A nanobody against coiled-coil-helix-coiled-coil-helix domain-containing protein 7

The target, from Entelegynae spiders, is all or part of coiled-coil-helix-coiled-coil-helix domain-containing protein 7: MTTNFHQISNSEKFDEAKAQFKERVIRLNPCHKERDLSLNCLDEYYYARDKCQPYFDNYNNCRRFWGFVTKQRRKEGIKPHLPEPEDRDKVKAQYLPRYKP

The starting binder is a nanobody of 125 residues: EVQLVESGGGLVQPGGSLRLSCAASRFKILYFDMYWVRQAPGKGLEWVSEIEPFSGTTKYPDSVKGRFTISRDNAKNTLYLQMNSLRPEDTAVYYCAASLISLGDDVEDDDFDYRGQGTLVTVSS

The two are predicted to dock like this:
Amino acid sequence: MTTNFHQISNSEKFDEAKAQFKERVIRLNPCHKERDLSLNCLDEYYYARDKCQPYFDNYNNCRRFWGFVTKQRRKEGIKPHLPEPEDRDKVKAQYLPRYKP
Amino acid sequence: EVQLVESGGGLVQPGGSLRLSCAASRFKILYFDMYWVRQAPGKGLEWVSEIEPFSGTTKYPDSVKGRFTISRDNAKNTLYLQMNSLRPEDTAVYYCAASLISLGDDVEDDDFDYRGQGTLVTVSS
């Protein structure tokens, strides 16, 4: 009885679940690339969080922008409030001139 | 299944203190904007604190600044709200909530990706 047997038998399901989770993250988080950059920085600089502050700031700026967009679309009655990934470039171009951080 | 479970509410006298806890499961609070929000009887939802993902920068409205402190324990995946110098106007149901985007100070219930069921705080003589 070994844990390796169970890991091997579930390899295909693990890969599929990982892919589905990744797609859900992209759909739900318009700043997923900025988040990944922040996580990569933490991995590279191992506990030296000070060096990663610019990545955290970038991620937070991204989150604030899409928070603004979501609120504006709610006020305008446009659904979905958070645009689907395929619409985000167009929506970003529409709202970026109006955004005042 | 994602859950946020608040605890620590209760009855307290004016000038007293309470510490609220929010245990999160099935997601990491480090990656989310985490909020405490409250709803007094007959009133709309009011945010009372925010802690940003990663950096941990905290924000408060003037009504609670200096009295309330949001914090998180990433190892326990738990959010906290320390409430000091409590006033009768702080009486409300307090909710722990999470969002992948920053909501600012103008929050509504359906703005959050996840929200707990709340814990009642009553400040009364």

The site is largely helical. From the binder's CDR2 loop, Phe54 lies against a hydrophobic patch that includes target Leu39, Leu42, Phe56 and Tyr59, with Tyr31 of CDR1 alongside. In CDR3, Leu100 and Ile101 cover target Leu28 to Pro30 and the helix around Trp66, while acidic side chains gather at target Arg74. Numbering is sequential along each chain and follows no antibody scheme. Nothing here is measured: structures and outcomes alike are computed. Each variant is built on, and compared with, the best design so far, called the incumbent.

The Ser102→Pro variant looks like a wash in the prediction. Proline has no amide hydrogen and gives up serine's main-chain hydrogen bond with target Arg63, though it still rests on Arg63 and Arg64. New backbone hydrogen bonds, from binder Pro53 to target Asn60 and binder Leu100 to target Arg63, may compensate. Serine stays.

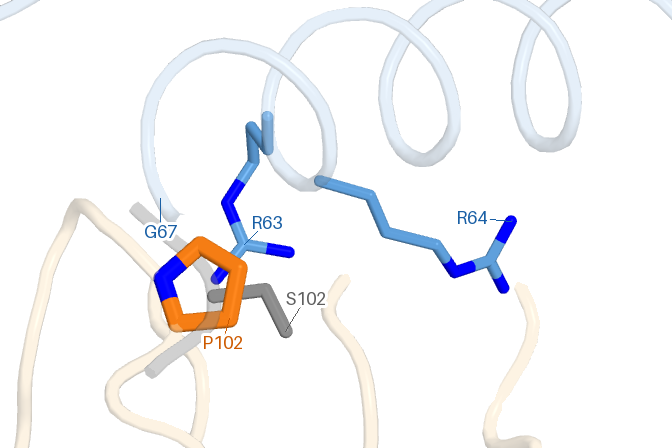
Ser102→Pro, with the old side chain in gray, the new one in orange, and target Arg63, Arg64 and Gly67 in blue. Throughout, dashed lines are the polar contacts of just the one model drawn; the text goes by what most predictions agree on, which may be fewer bonds.

According to the prediction, Glu52→Ser makes the binder worse at holding the target. This CDR2 glutamate forms a hydrogen bond to target Asn60 and a salt bridge with Arg64. A short, neutral serine probably cannot do the same work, although the variant's position on the target is too uncertain to confirm this.

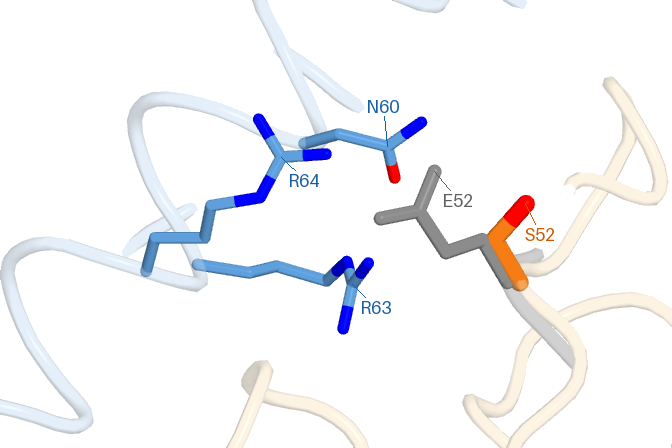
Glu52→Ser laid onto the incumbent's pose, with target Asn60, Arg63 and Arg64.

For Tyr31→Val together with Asp110→Gly, the computed consequence is weaker binding. In the incumbent, Tyr31 touches target Leu39 and makes a backbone hydrogen bond to Tyr59, while Asp110 of CDR3 pairs with target Arg74. The variant cannot be placed reliably, and neither replacement can be blamed alone.

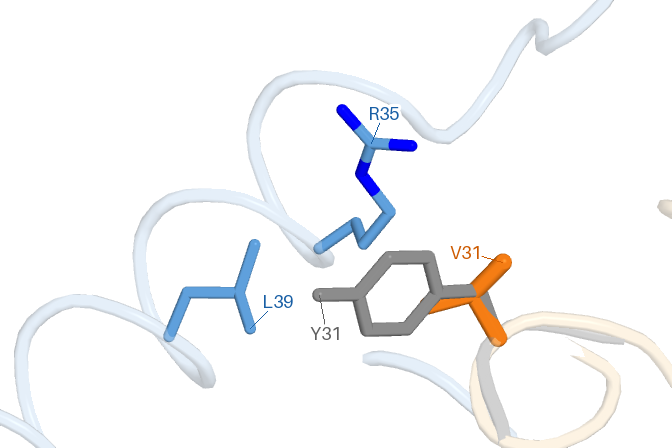
Tyr31→Val laid onto the incumbent's pose, with target Arg35 and Leu39.

The Leu100→Tyr variant looks, as modelled, like an improvement. Both side chains lie on target Leu28 and Asn29, where a helix gives way to a loop, and binder Tyr31 loses its backbone hydrogen bond to target Tyr59. The contacts thus leave the gain unexplained, though a broad ring with a polar tip may suit this partly polar surface. The variant becomes the incumbent.

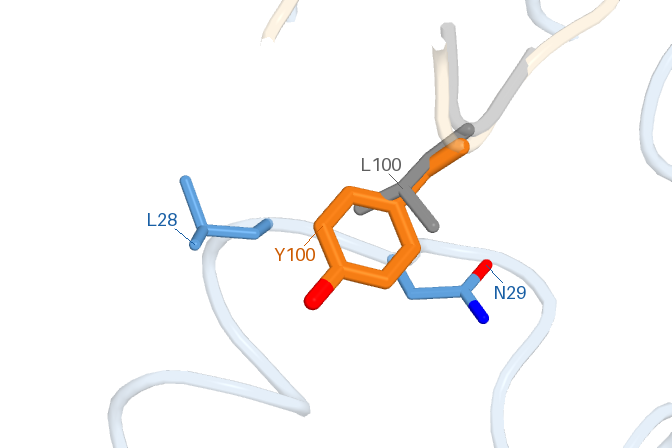
Leu100→Tyr beside target Leu28 and Asn29.

By the prediction, Glu108→Gln leaves the binder no better or worse at holding the target. The amide leans on target Arg74 as the acid does, suggesting that this charge is dispensable while other CDR3 acids remain nearby. Glutamate is retained.

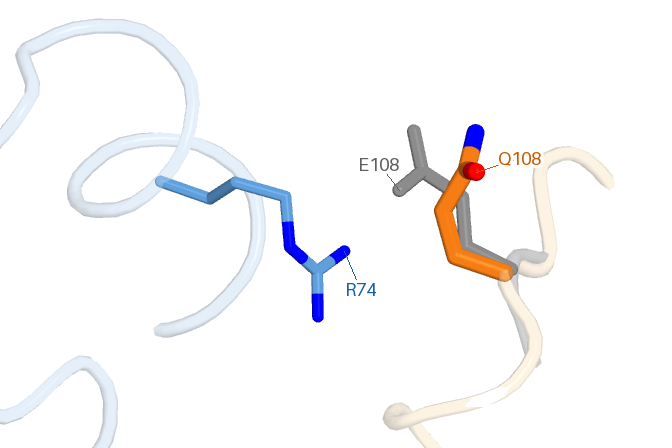
Glu108→Gln beside target Arg74.

With Ser55→Asp, predicted binding improves. The CDR2 serine touches target Phe56 and hydrogen-bonds to Asn60, whereas aspartate bonds to target Gln53. A carboxylate is a strong acceptor, and the new bond may outweigh both the nearby negative charge of target Asp57 and the loss of binder Glu52's hydrogen bond to Asn60. Asp55 joins Tyr100 in the incumbent.

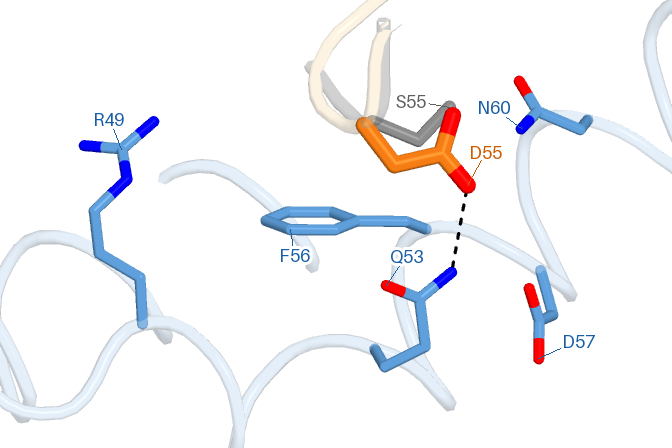
Ser55→Asp among target Arg49, Gln53, Phe56, Asp57 and Asn60.

The Asp106→Glu variant looks much like the incumbent in computed binding and is not adopted. This CDR3 aspartate makes backbone hydrogen bonds to target Lys71 and Arg74 and a salt bridge with the latter, while the longer glutamate only grazes target Lys71 and Lys75. The lost interactions apparently contribute little on balance.

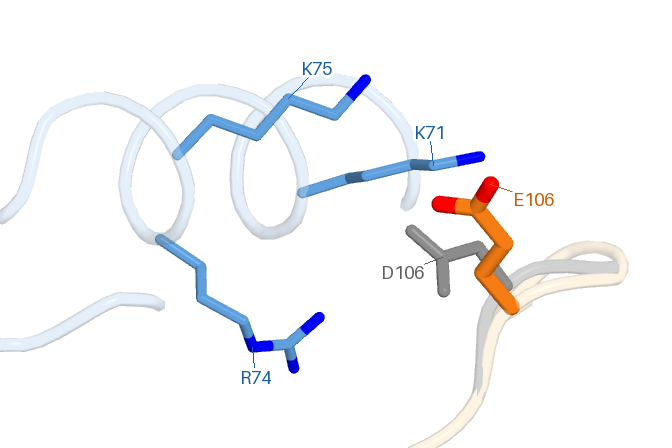
Asp106→Glu near target Lys71, Arg74 and Lys75.

The prediction has Pro53→Tyr loosening the binder's hold. Tyrosine keeps proline's contacts with target Tyr59 and Arg63 and adds Asn60, but its CDR2 neighbours suffer: Glu52 loses a salt bridge with target Arg63, Phe54 its contact with target Arg35, and Asp55 its bond to target Gln53. The compact, rigid proline probably helps keep the loop in register.

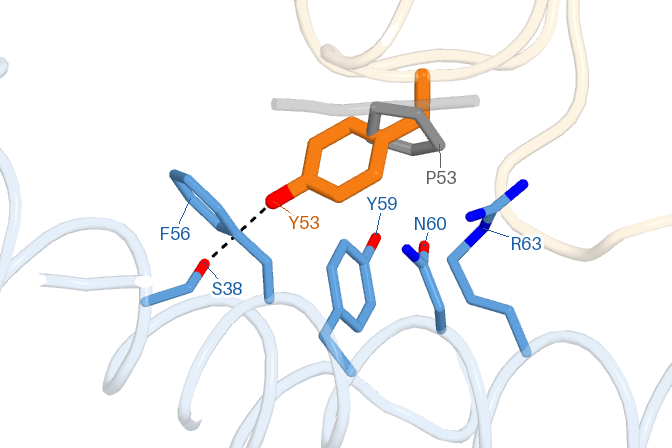
Pro53→Tyr among target Ser38, Phe56, Tyr59, Asn60 and Arg63.

In the case of Tyr100→His, modelled binding worsens. Histidine meets the same target residues, Leu28 and Asn29, so no missing partner accounts for the decline. Its smaller, more polar ring may simply cover the leucine less well.

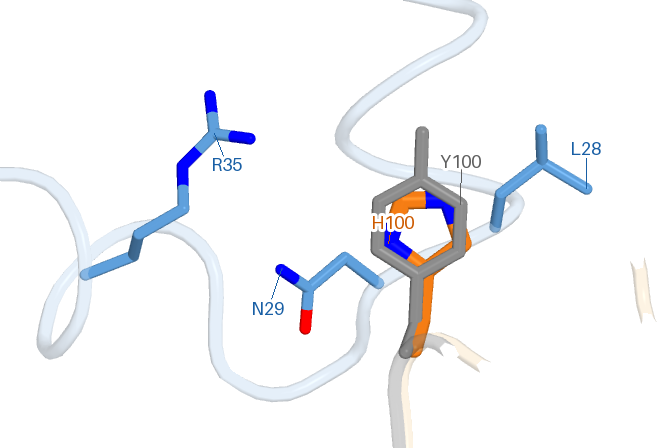
Tyr100→His with target Leu28, Asn29 and Arg35.

The variant combining Lys59→Ala and Asp111→Lys looks like an even trade in the prediction. Alanine removes a CDR2 positive charge from the vicinity of target Arg64. In CDR3, the new lysine hydrogen-bonds to target His81 in place of aspartate's salt bridge with Arg74. Binder Glu108 also leaves that arginine, but binder Asp109 takes it up, which suggests that these acids can stand in for one another. Neither replacement is kept.

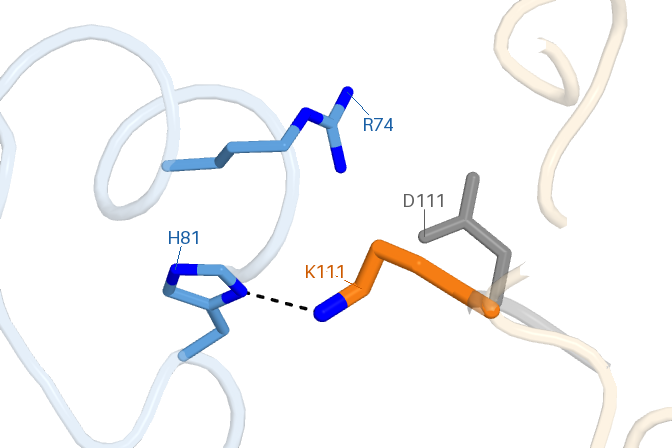
Asp111→Lys with target Arg74 and His81.

According to the prediction, Phe54→Ser with Ile101→Glu makes the binder far worse at holding the target. Phenylalanine spans the patch around target Leu39, Leu42, Phe56 and Tyr59, and isoleucine sits against target Pro30, Trp66 and Thr70. No dependable binding geometry emerges for the variant. Loss of nonpolar packing is the likely cause, but the share of each replacement is unknown.

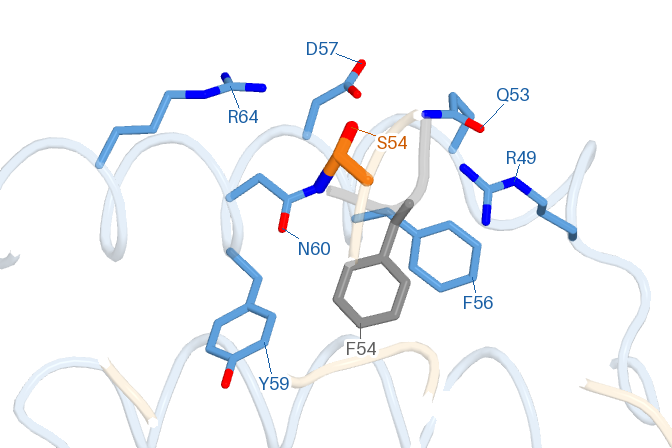
Phe54→Ser with target residues including Gln53, Phe56, Tyr59 and Asn60.

For Ile101→His alone, the computed consequence is a large loss of binding. Histidine keeps target Thr70 and reaches Leu82 but abandons Pro30 and Trp66, and a new salt bridge between binder Glu50 and target Arg63 does not make up the difference. The proline and tryptophan rings appear to need an aliphatic partner.

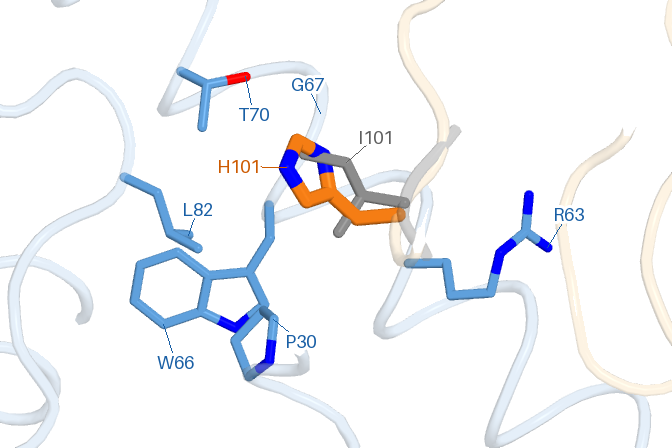
Ile101→His with target residues including Pro30, Trp66, Thr70 and Leu82.

The variant carrying Tyr31→Ser and Phe32→Ala looks like a step forward in predicted binding. Where tyrosine touches target Leu39, the small serine lies against target Arg35, hydrogen-bonds to it, and recovers the backbone bond to Tyr59. Binder Phe54 loses touch with that arginine, and binder Glu52 loses its salt bridge with target Arg63. Neither side chain at position 32 contacts the target steadily, but alanine could alter how CDR1 settles, so the credit belongs to the pair. Both enter the incumbent.

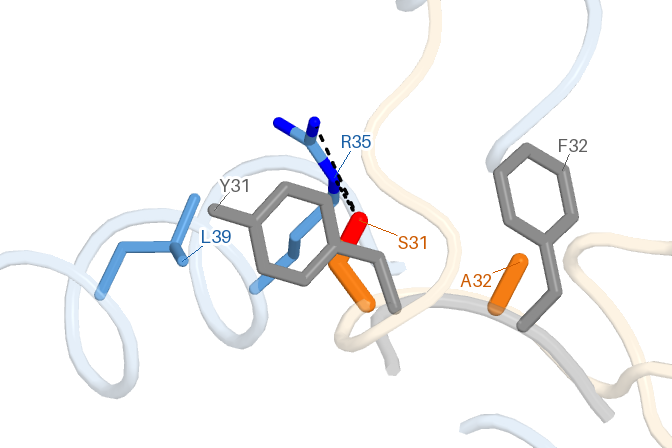
Tyr31→Ser and Phe32→Ala with target Arg35 and Leu39.

As modelled, Ile101→Gln weakens the binder's grip. Glutamine keeps target Trp66 and Gly67, reaches Leu82 and hydrogen-bonds to the backbone of Leu28, but leaves Pro30 and Thr70. Binder Ser31 also loses its bond to target Arg35. As with histidine, a polar side chain seems a poor exchange for hydrocarbon against target Pro30.

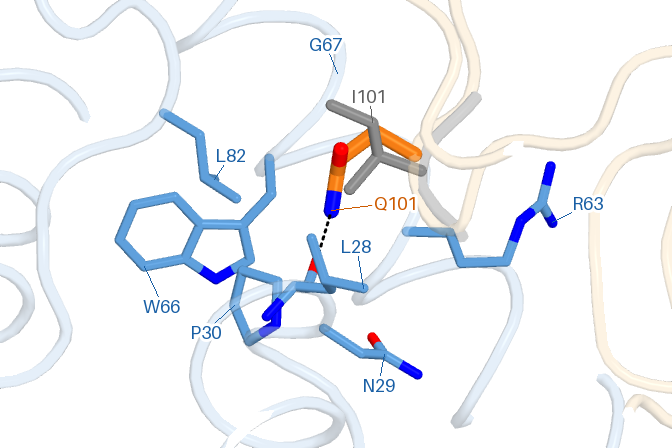
Ile101→Gln with target residues including Leu28, Pro30, Trp66, Gly67 and Leu82.

With Phe54→Tyr, predicted binding declines. The ring still meets target Ser38, Leu39, Leu42, Phe56 and Tyr59, yet the binder's adjacent Asp55 loses its hydrogen bond to target Gln53. The added hydroxyl may be costly to bury in this mostly nonpolar patch, or may nudge the loop aside.

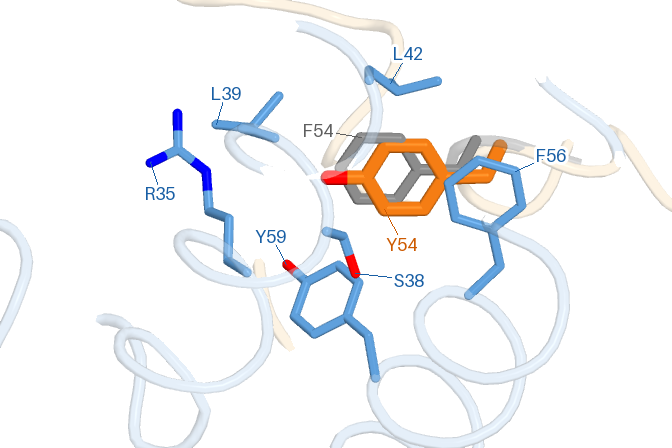
Phe54→Tyr among target Arg35, Ser38, Leu39, Leu42, Phe56 and Tyr59.

The Glu108→Asp variant looks neutral in the prediction and is set aside. In this incumbent, glutamate lies along target Arg74 and forms a salt bridge with it, whereas the shorter aspartate scarcely reaches it. Binder Ser31's hydrogen bond to target Arg35 also disappears, so neither interaction seems essential.

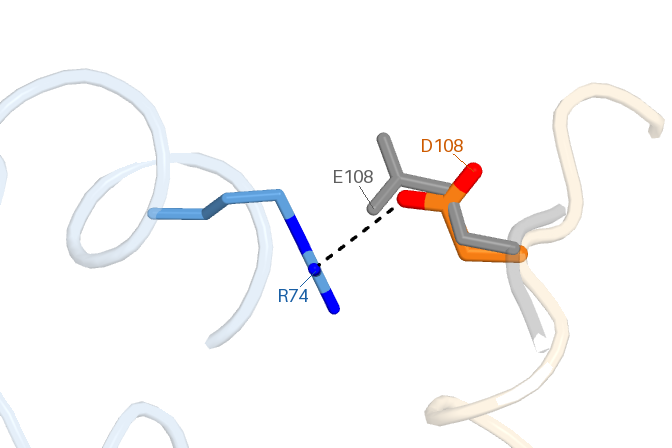
Glu108→Asp beside target Arg74.

By the prediction, Leu103→Ile neither tightens nor loosens the binder's hold. Either residue hydrogen-bonds to target Lys71 through the CDR3 backbone, which plausibly makes the branching of the side chain unimportant. Leucine remains.

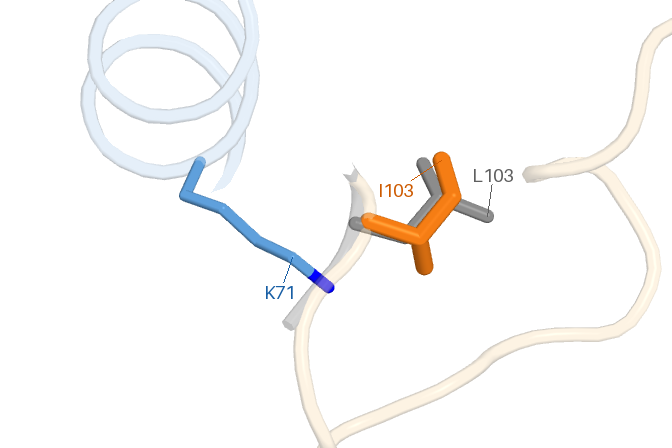
Leu103→Ile beside target Lys71.

In the case of Asp110→Leu, computed binding holds about level. Aspartate's salt bridge with target Arg74 is lost, leucine finds no lasting partner, and binder Ser31 gives up its bond to target Arg35. The remaining CDR3 acids probably suffice for Arg74, and the incumbent stands.

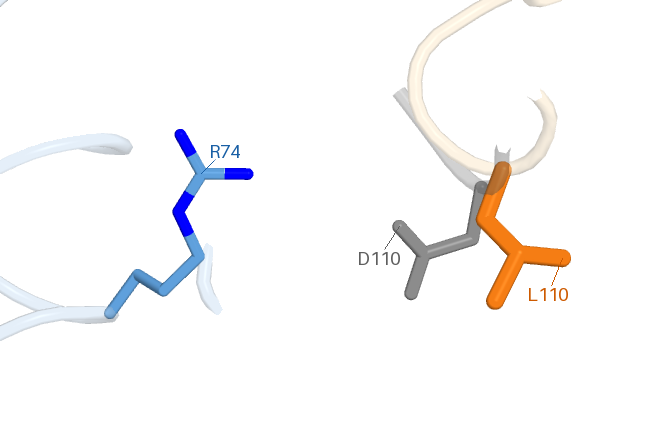
Asp110→Leu beside target Arg74.

The best design overall carries Tyr31→Ser, Phe32→Ala, Ser55→Asp and Leu100→Tyr. It is predicted to bind far better than the starting nanobody, with moderate confidence in the modelled interface.

Its sequence is: EVQLVESGGGLVQPGGSLRLSCAASRFKILSADMYWVRQAPGKGLEWVSEIEPFDGTTKYPDSVKGRFTISRDNAKNTLYLQMNSLRPEDTAVYYCAASYISLGDDVEDDDFDYRGQGTLVTVSS

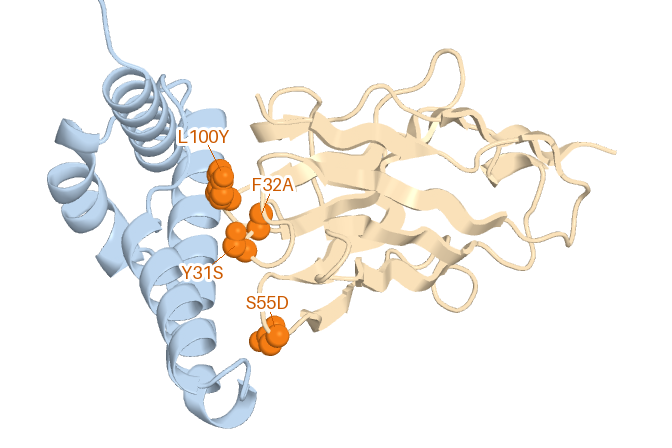
The whole final complex, with the target pale blue, the binder pale orange, and the side chains that differ from the start as orange spheres.

The predictions favor a binder anchored by nonpolar side chains: Phe54 on the patch around target Leu39, Leu42, Phe56 and Tyr59, and Ile101 against target Pro30 and Trp66. Polar replacements at these positions are best avoided, even an added hydroxyl at 54. Beside these anchors, the binder does better with tyrosine than with leucine or histidine at 100, and with aspartate than with serine at 55, facing target Gln53. Glu52 is best kept long and acidic for target Arg64, and Pro53 compact. In CDR1, the small Ser31 and Ala32 are favored as a pair over the original aromatics.

Around target Lys71 and Arg74, the predictions are more permissive. The binder presents a cluster of acids there, at 106, 108, 110 and 111, but no single one appears indispensable, and none of the variants that alter them improves predicted binding.